The target was a YCII-related domain-containing protein from Gammaproteobacteria.

Target sequence: MKQYAVVAYDYTDAEAIDRRIAHREAHLEGLRQLARQGHFLSGGAILNEEGKMIGSNAHFLFADRQALDAWLATEPYMTGRVWEDVNIREVRLFDPHG

Starting minibinder sequence: DLERAIRRLRRALEPYLRGGSPEDRKRAFEAFYRFVYAARDAGLSPEELRRRFLAAARSIDPSGPEGSAEEALDRFERELRYDQ

Co-folded model of the target and the binder:
């Protein structure tokens, strides 16, 4: 299993907030399912200097990049055009509790 | 527009705070989400955001099962913290 950091930035058009709201419940439920399966490790919103939500960051555990990409293709923020720009890197996360 | 977001927030809060359905809670939270977005675009501090929320809710009767506007703000802020 490999760890991935995903950094995504939202579309910035006037209707982008509407799409984020419309897809939010499905997005969060999908992440809860991944967490129960051990695939979602941590994450949250990216904020600008004013505290506005402008994107998302998250850490995932998948077998490889292909498995992550397959999941991402069905992700409600991807299919709902909430996330415009998505950057993925393999990482090694520090566990402060272990 | 921040003023429009505040008016919509007040309109959604009223049925929720008067003992509304789970759907009323959903609508109130969505209005809160838009209000936060607009407030942050306008450069409001967290303290000013809280004051504007409470001012918008001031005349709403808090006798419903969901409690006061202050308790609702605390619940919505906690839910927003888990946003992704």
């Amino acid at each position: 299993m490999k760890q991935y950091a995903v950094v995504a930035y939202d579309y910035t058009d006037a209707e982008a907030i509407d799409r984020r709201i419309a897809h939010r419940e499905a997005h969060l439920e999908g992440l809860r399912q991944l967490a129960r399966q051990g695939h979602f490790l941590s994450g949250g919103a990216i904020l600008n200097e004013e505290g506005k939500m402008i994107g998302s960051n998250a850490h995932f555990l998948f077998a490889d990049r292909q498995a992550l990409d397959a999941w991402l293709a069905t992700e409600p923020y991807m299919t709902g055009r909430v996330w415009e720009d998505v950057n993925i890197r393999e990482v090694r996360l520090f566990d402060p509790h272990g | 527009d921040l003023e429009r977001a505040i008016r919509r927030l007040r309109r959604a809060l009223e049925p929720y705070l008067r003992g509304g359905s789970p759907e009323d809670r959903k609508r109130a939270f969505e209005a809160f989400y838009r209000f936060v977005y607009a407030a942050r675009d306008a450069g409001l501090s967290p303290e000013e955001l809280r004051r504007r929320f409470l001012a918008a809710a001031r005349s709403i009767d808090p006798s419903g099962p969901e409690g006061s506007a202050e308790e609702a703000l605390d619940r919505f802020e906690r839910e927003l913290r888990y946003d992704q």

All structures described here, and all gains, losses and neutral effects, were computed rather than measured.

In the first step, introducing Y33W was predicted to leave binding about the same, and the starting design was kept. Tyr33, in binder helix 2, lay against target Ile17, Arg20, Ile21, Arg24 and Met53. Tryptophan retained all of these partners except Ile17, suggesting that a larger aromatic ring could cover much the same surface. Elsewhere, a few contacts lapsed, including a salt bridge between binder Asp83 and target Arg20.

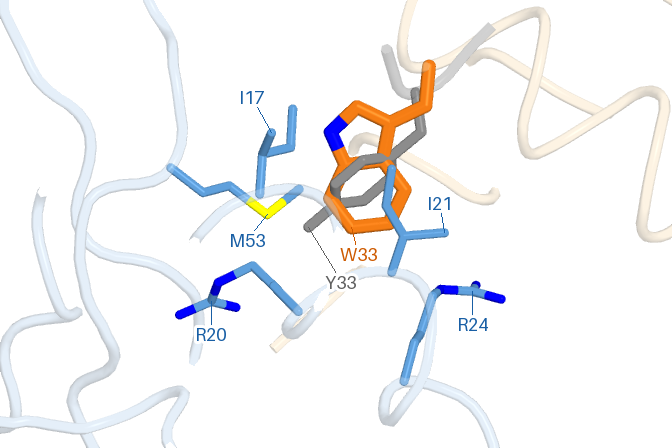
Y33W is shown with the old side chain in gray, the new one in orange, and target Ile17, Arg20, Ile21, Arg24 and Met53 in blue. Dashes in these pictures mark polar contacts in a single prediction; a bond that most other predictions lack is treated as absent in the text.

The computed outcome of D83Y was a loss in target engagement. Asp83, in the binder's C-terminal loop, had formed salt bridges with target Arg20 and Arg24. The variant could not be placed reliably on the target, so its contacts were unknown, but a bulky ring may have fitted poorly where a short polar side chain had been.

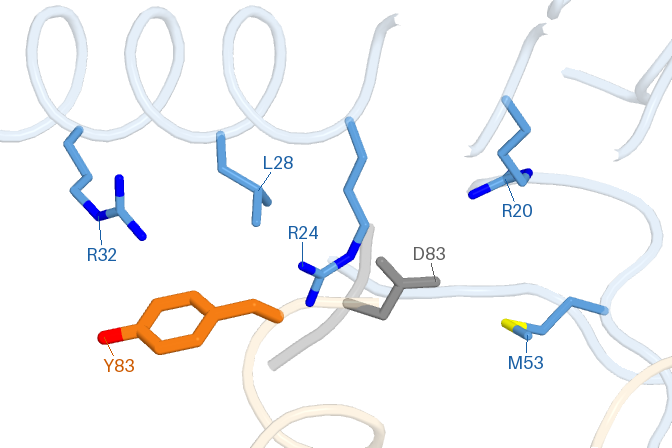
D83Y is shown with target Arg20, Arg24, Leu28, Arg32 and Met53.

Between the best design so far and a variant carrying E30A and L80P, the better predicted binder was the former, by a wide margin. Binder Glu30 in helix 2 had rested against target Ile21, and binder Leu80 in helix 4 against target Met53. No dependable model of the new complex emerged. Alanine offers less packing surface and proline tends to disrupt helices, so either edit could have contributed.

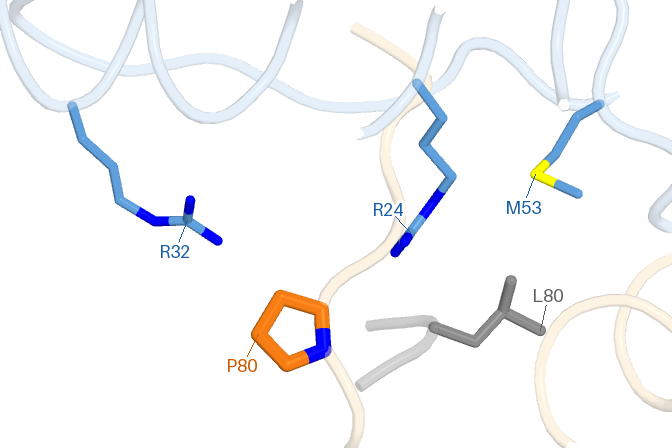
L80P is shown near target Arg24, Arg32 and Met53, with the variant overlaid on the earlier design's pose.

Introducing Y33F and Y37R together was predicted to lower binding sharply. In binder helix 2, Tyr33 had covered the patch around target Ile21 and Met53, while Tyr37 had lain against target Ile17 and Lys52. The edits removed a hydroxyl from one ring and replaced the other with a positive charge, which the target lysine might repel. The variant's position was uncertain, and the two effects could not be separated.

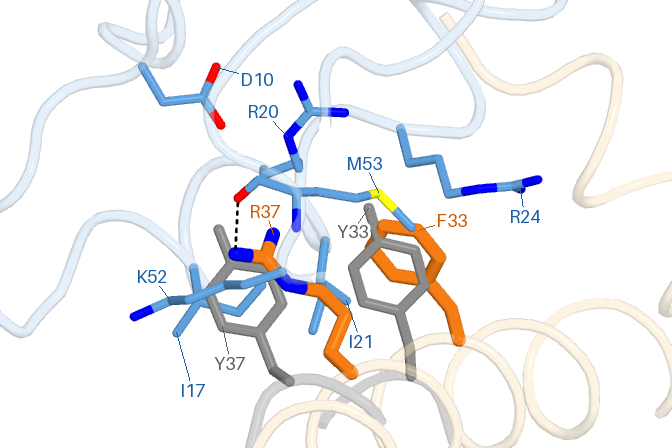
Y33F and Y37R are shown with target residues including Ile17, Ile21, Arg24, Lys52 and Met53.

For Y82N, the modelled outcome was a large improvement in engagement, and the edit was carried forward. Tyr82, in the binder's C-terminal loop, had only grazed target Leu28, and asparagine made similarly marginal contact with target Arg24 and Leu28. Binder Asp83 also lost its salt bridge to target Arg20. These contacts did not explain the gain, although asparagine may have better suited the loop's backbone shape.

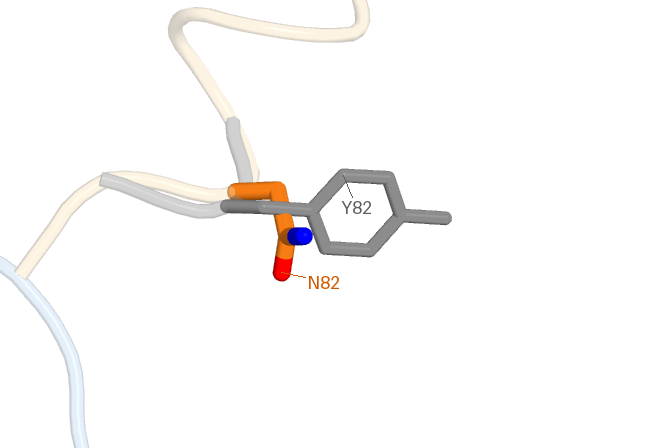
Y82N is shown with no target residue near enough to be drawn.

Of the Y33R variant and the best design so far, which now contained Asn82, the latter was expected to bind far better. The binder's Tyr33 ring had contacted target Ile17, Ile21 and Met53 as well as Arg20 and Arg24. The variant had no reliable placement. Since tryptophan had been tolerated here, the likely problems were the loss of an aromatic face and the arrival of a positive charge beside two target arginines.

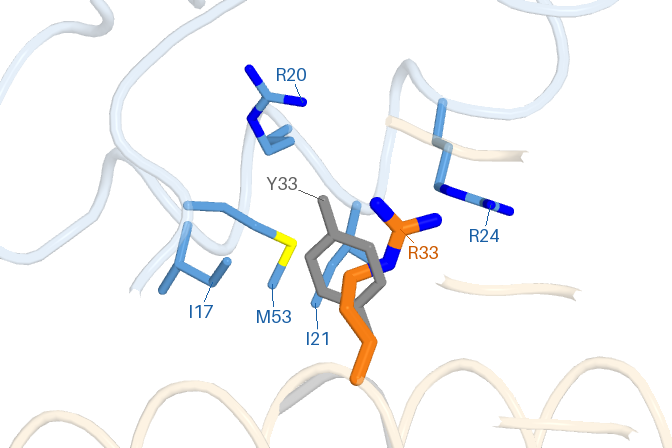
Y33R is shown on the earlier design's pose, among target Ile17, Arg20, Ile21, Arg24 and Met53.

Introducing E30F with Y37W greatly lowered predicted binding. Binder Glu30 had touched target Ile21, and binder Tyr37 had met target Ile17 and Lys52, but the contacts of their replacements could not be established. Two enlarged side chains on the same face of helix 2 may have crowded the interface, though neither edit was tested alone.

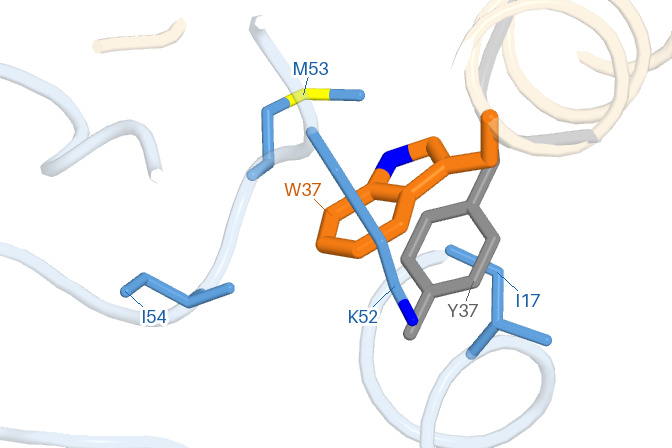
Y37W is shown on the earlier design's pose, beside target Ile17, Lys52, Met53 and Ile54.

The predicted result of D83F was a large loss of engagement. In the best design so far, binder Asp83 formed a salt bridge with target Arg24, and its backbone hydrogen-bonded to that of target Ala45. As with tyrosine at this position, modelling gave no trustworthy complex. Together, the two results suggested that this part of the loop could not accommodate an aromatic ring.

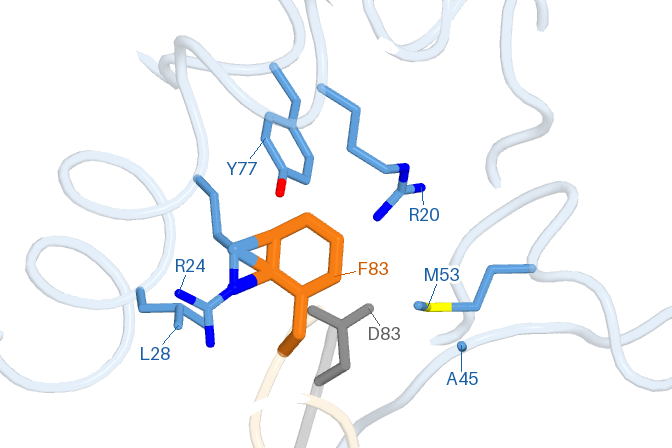
D83F is shown with target Arg20, Arg24, Leu28, Ala45, Met53 and Tyr77.

Compared with the D41A variant, the best design so far was much the stronger predicted binder. Asp41, in binder helix 2, had lain against target Lys52 and formed a salt bridge with it, whereas alanine made no lasting contact. Binder Asp83 also replaced Leu80 against target Met53, and the binder gained contacts with target Arg24. These shifts apparently did not make up for the missing charge pair.

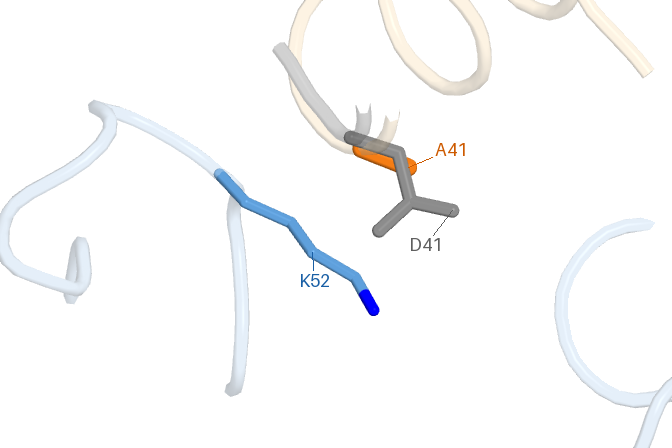
D41A is shown with target Lys52.

Introducing Q84I was predicted to raise binding, and this variant became the best design so far. The binder's terminal Gln84 had sat against target His27, Leu31, Gly43 and Gly44, with hydrogen bonds to the backbone of target Gly44 and Asn57. Isoleucine gave up those side-chain bonds but kept the packing with Leu31 and both glycines, and also reached target Phe40. Its backbone still bonded to target Arg20, with His27 replacing Ser56 as the other partner. A branched hydrocarbon probably suited the leucine and phenylalanine lining this site better than an amide did. Nearby, target Met53 exchanged its contacts with binder Tyr33 and Leu80 for one with Asp83.

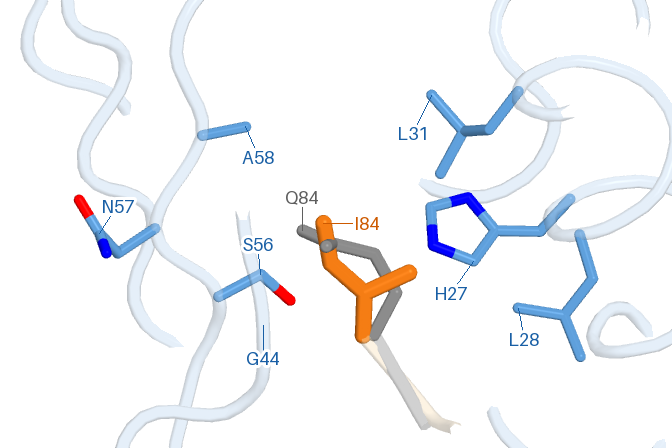
Q84I is shown with target His27, Leu28, Leu31, Gly44, Ser56, Asn57 and Ala58.

The computed outcome of combining E30Q and S59E was a loss, and neither edit was kept. Binder Gln30 lay against target Ile21 just as glutamate had, and position 59 in binder helix 3 had no persistent target contact before or after. Binder Arg40 even gained a hydrogen bond to the backbone of target Gly51. The contacts therefore left the decline unexplained.

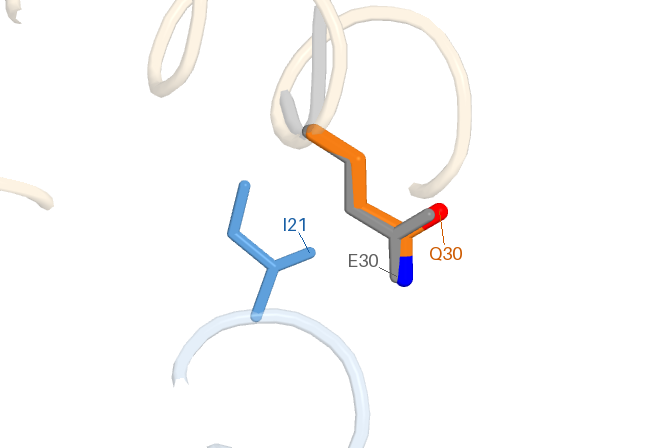
E30Q is shown with target Ile21.

Between the best design so far and a variant with I6A and D83S, the better predicted binder was the variant, and both edits were carried forward. Position 6, in binder helix 1, made no stable target contact with either side chain. Binder Ser83 replaced aspartate's salt bridge to target Arg24 with a hydrogen bond, stayed against target Met53 and restored the backbone bond to target Ala45. Target Arg24 also gained a bond to the backbone of binder Asn82 and lost its salt bridge with binder Glu79. In helix 2, binder Tyr33 traded target Arg20 and Arg24 for Met53, and binder Asp41 came close to the like charge of target Glu50. A small polar residue thus seemed sufficient at position 83, although the gain could not be assigned to either edit alone.

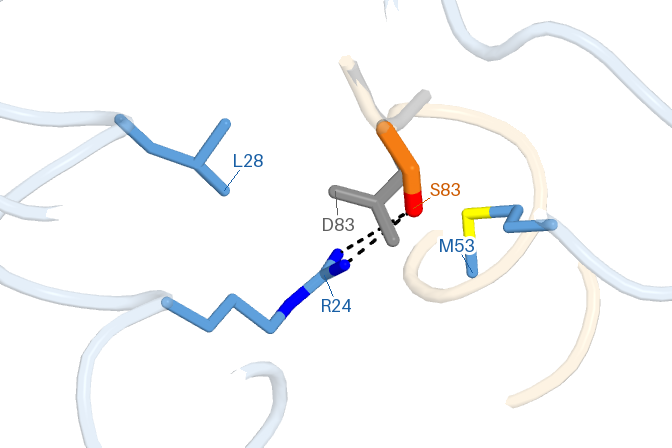
D83S is shown with target Arg24, Leu28 and Met53.

Introducing R34K left predicted binding essentially intact, and the edit was not adopted. Arg34, in binder helix 2, formed a salt bridge with target Asp18 and leaned on target Ile21. Lysine did both as well, consistent with its similar combination of a hydrocarbon stem and a positive tip.

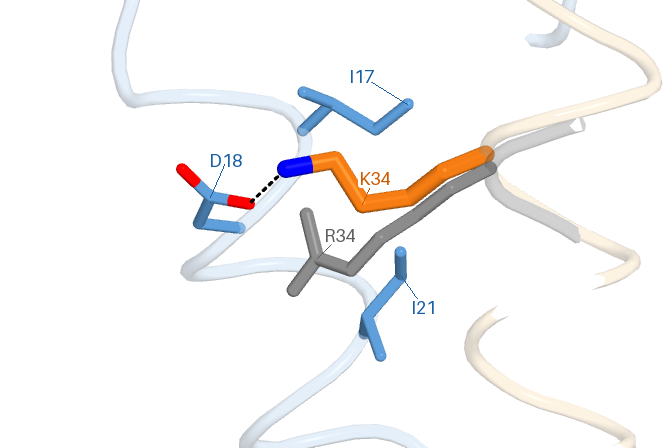
R34K is shown with target Ile17, Asp18 and Ile21.

At the same position, the modelled outcome of R34F was a loss of engagement. Binder Phe34 preserved the contact with target Ile21 but could not pair with target Asp18, and renewed contact between binder Tyr33 and target Arg24 did not offset this. Set beside the lysine result, the step suggested that the positive charge contributed something that packing alone could not supply.

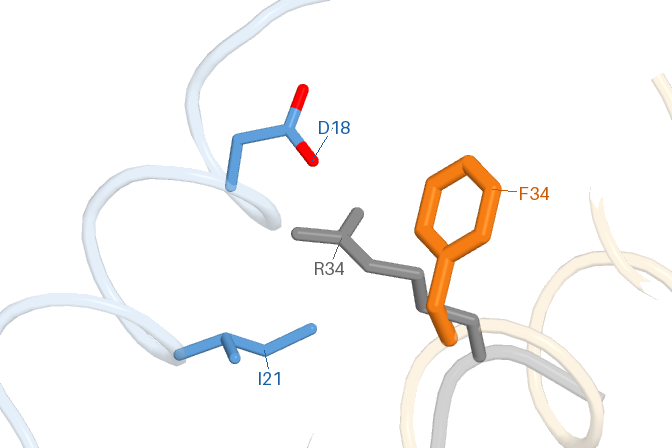
R34F is shown with target Asp18 and Ile21.

Of the best design so far and the F29Q variant, the former was expected to bind better. Phe29, in binder helix 2, had rested against target Arg24, whereas glutamine held no consistent contact with the target. An aromatic ring offers a broad surface for an arginine side chain, and the flexible amide probably could not replace it.

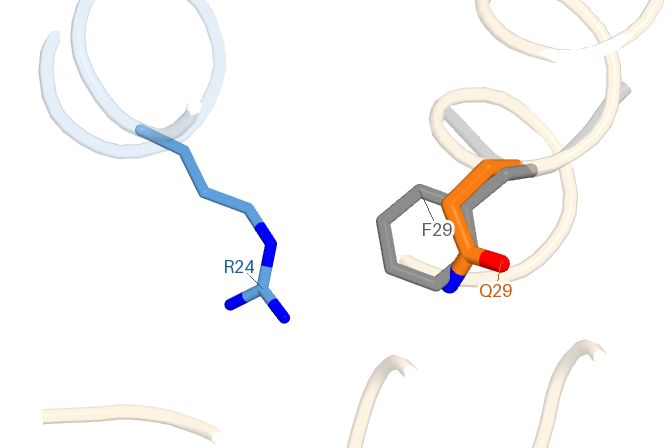
F29Q is shown with target Arg24.

Introducing E79Q was predicted to leave binding much as it was, so glutamate was retained. By this step, Glu79 in binder helix 4 engaged target Arg24 through a backbone hydrogen bond, which glutamine preserved, plausibly because that bond needed no side-chain charge. The salt bridge between binder Lys26 and target Glu25 disappeared without evident cost.

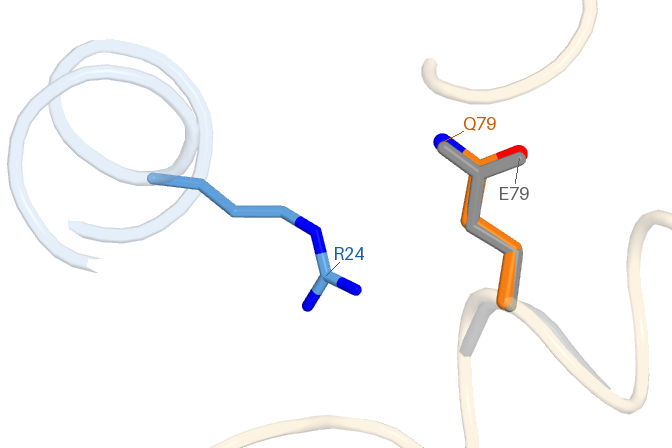
E79Q is shown with target Arg24.

The computed outcome of R40E was no appreciable change, and the edit was set aside. Arg40, in binder helix 2, had lain along target Gly51 and Lys52 and hydrogen-bonded to the Gly51 backbone, while glutamate only brushed these residues. Binder Tyr37 also lost its bond to the backbone of target Met53. Gains elsewhere may have compensated, as binder Tyr33 and Glu79 recovered side-chain contacts with target Arg24 and binder Arg34 reached target Ile17.

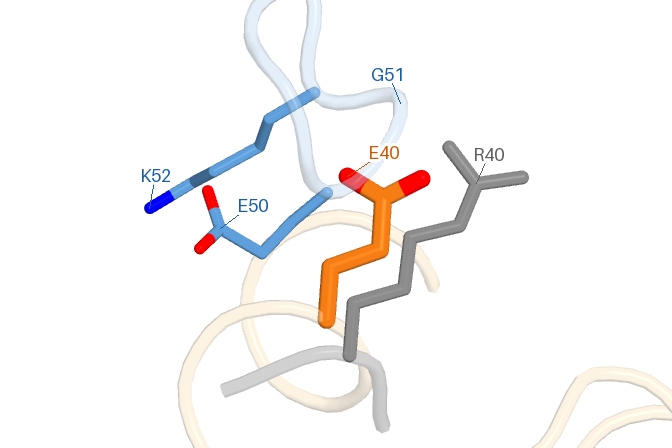
R40E is shown with target Glu50, Gly51 and Lys52.

Against the D41Y variant, the best design so far remained the better predicted binder. Replacing binder Asp41 removed a negative charge from the vicinity of target Glu50, but also removed the salt bridge to target Lys52. Tyrosine found no steady partner, and binder Tyr37 lost its hydrogen bond to the target Met53 backbone. As with alanine, the result pointed to the value of an acid facing Lys52, even with a like charge nearby.

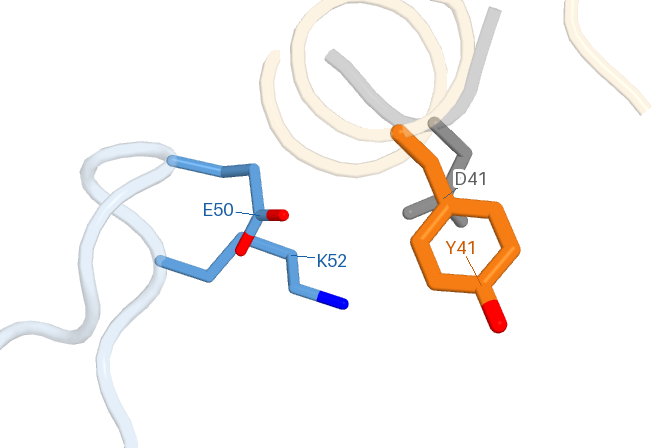
D41Y is shown with target Glu50 and Lys52.

The best design overall carried I6A, Y82N, D83S and Q84I. It was predicted to bind far better than the starting design, and its interface was modelled with confidence.

Final sequence: DLERAARRLRRALEPYLRGGSPEDRKRAFEAFYRFVYAARDAGLSPEELRRRFLAAARSIDPSGPEGSAEEALDRFERELRNSI

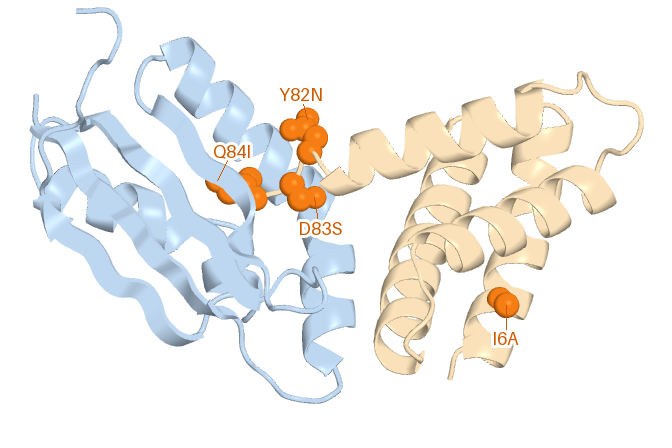
The final complex is shown with the target in pale blue, the binder in pale orange and the side chains that differ from the start as orange spheres.

Taken together, the predictions favored a binder that engaged this target through helix 2 and the C-terminal loop. On the helix, they favored aromatic residues at position 29, against target Arg24, and at position 33, where tyrosine or tryptophan covered target Ile21 and Met53. They also favored complementary charges, with arginine or lysine at position 34 facing target Asp18 and aspartate at position 41 facing target Lys52. Binder Glu30 and Tyr37 contacted the same hydrophobic patch, and every variant that altered them fared worse, though always alongside a second edit. Binder positions 40 and 79 tolerated the changes of charge that were tried.

In the loop, the predictions favored asparagine over tyrosine at position 82, a small polar residue at position 83 beside target Arg24 and Ala45, and hydrophobic isoleucine at position 84 against target Leu31 and Phe40, with the loop's backbone supplying hydrogen bonds. They disfavored aromatic rings at binder position 83, arginine at 33, glutamine at 29, and removal of the salt bridges at 34 and 41. Proline at position 80 in helix 4 was also suspect, although it was never tested alone.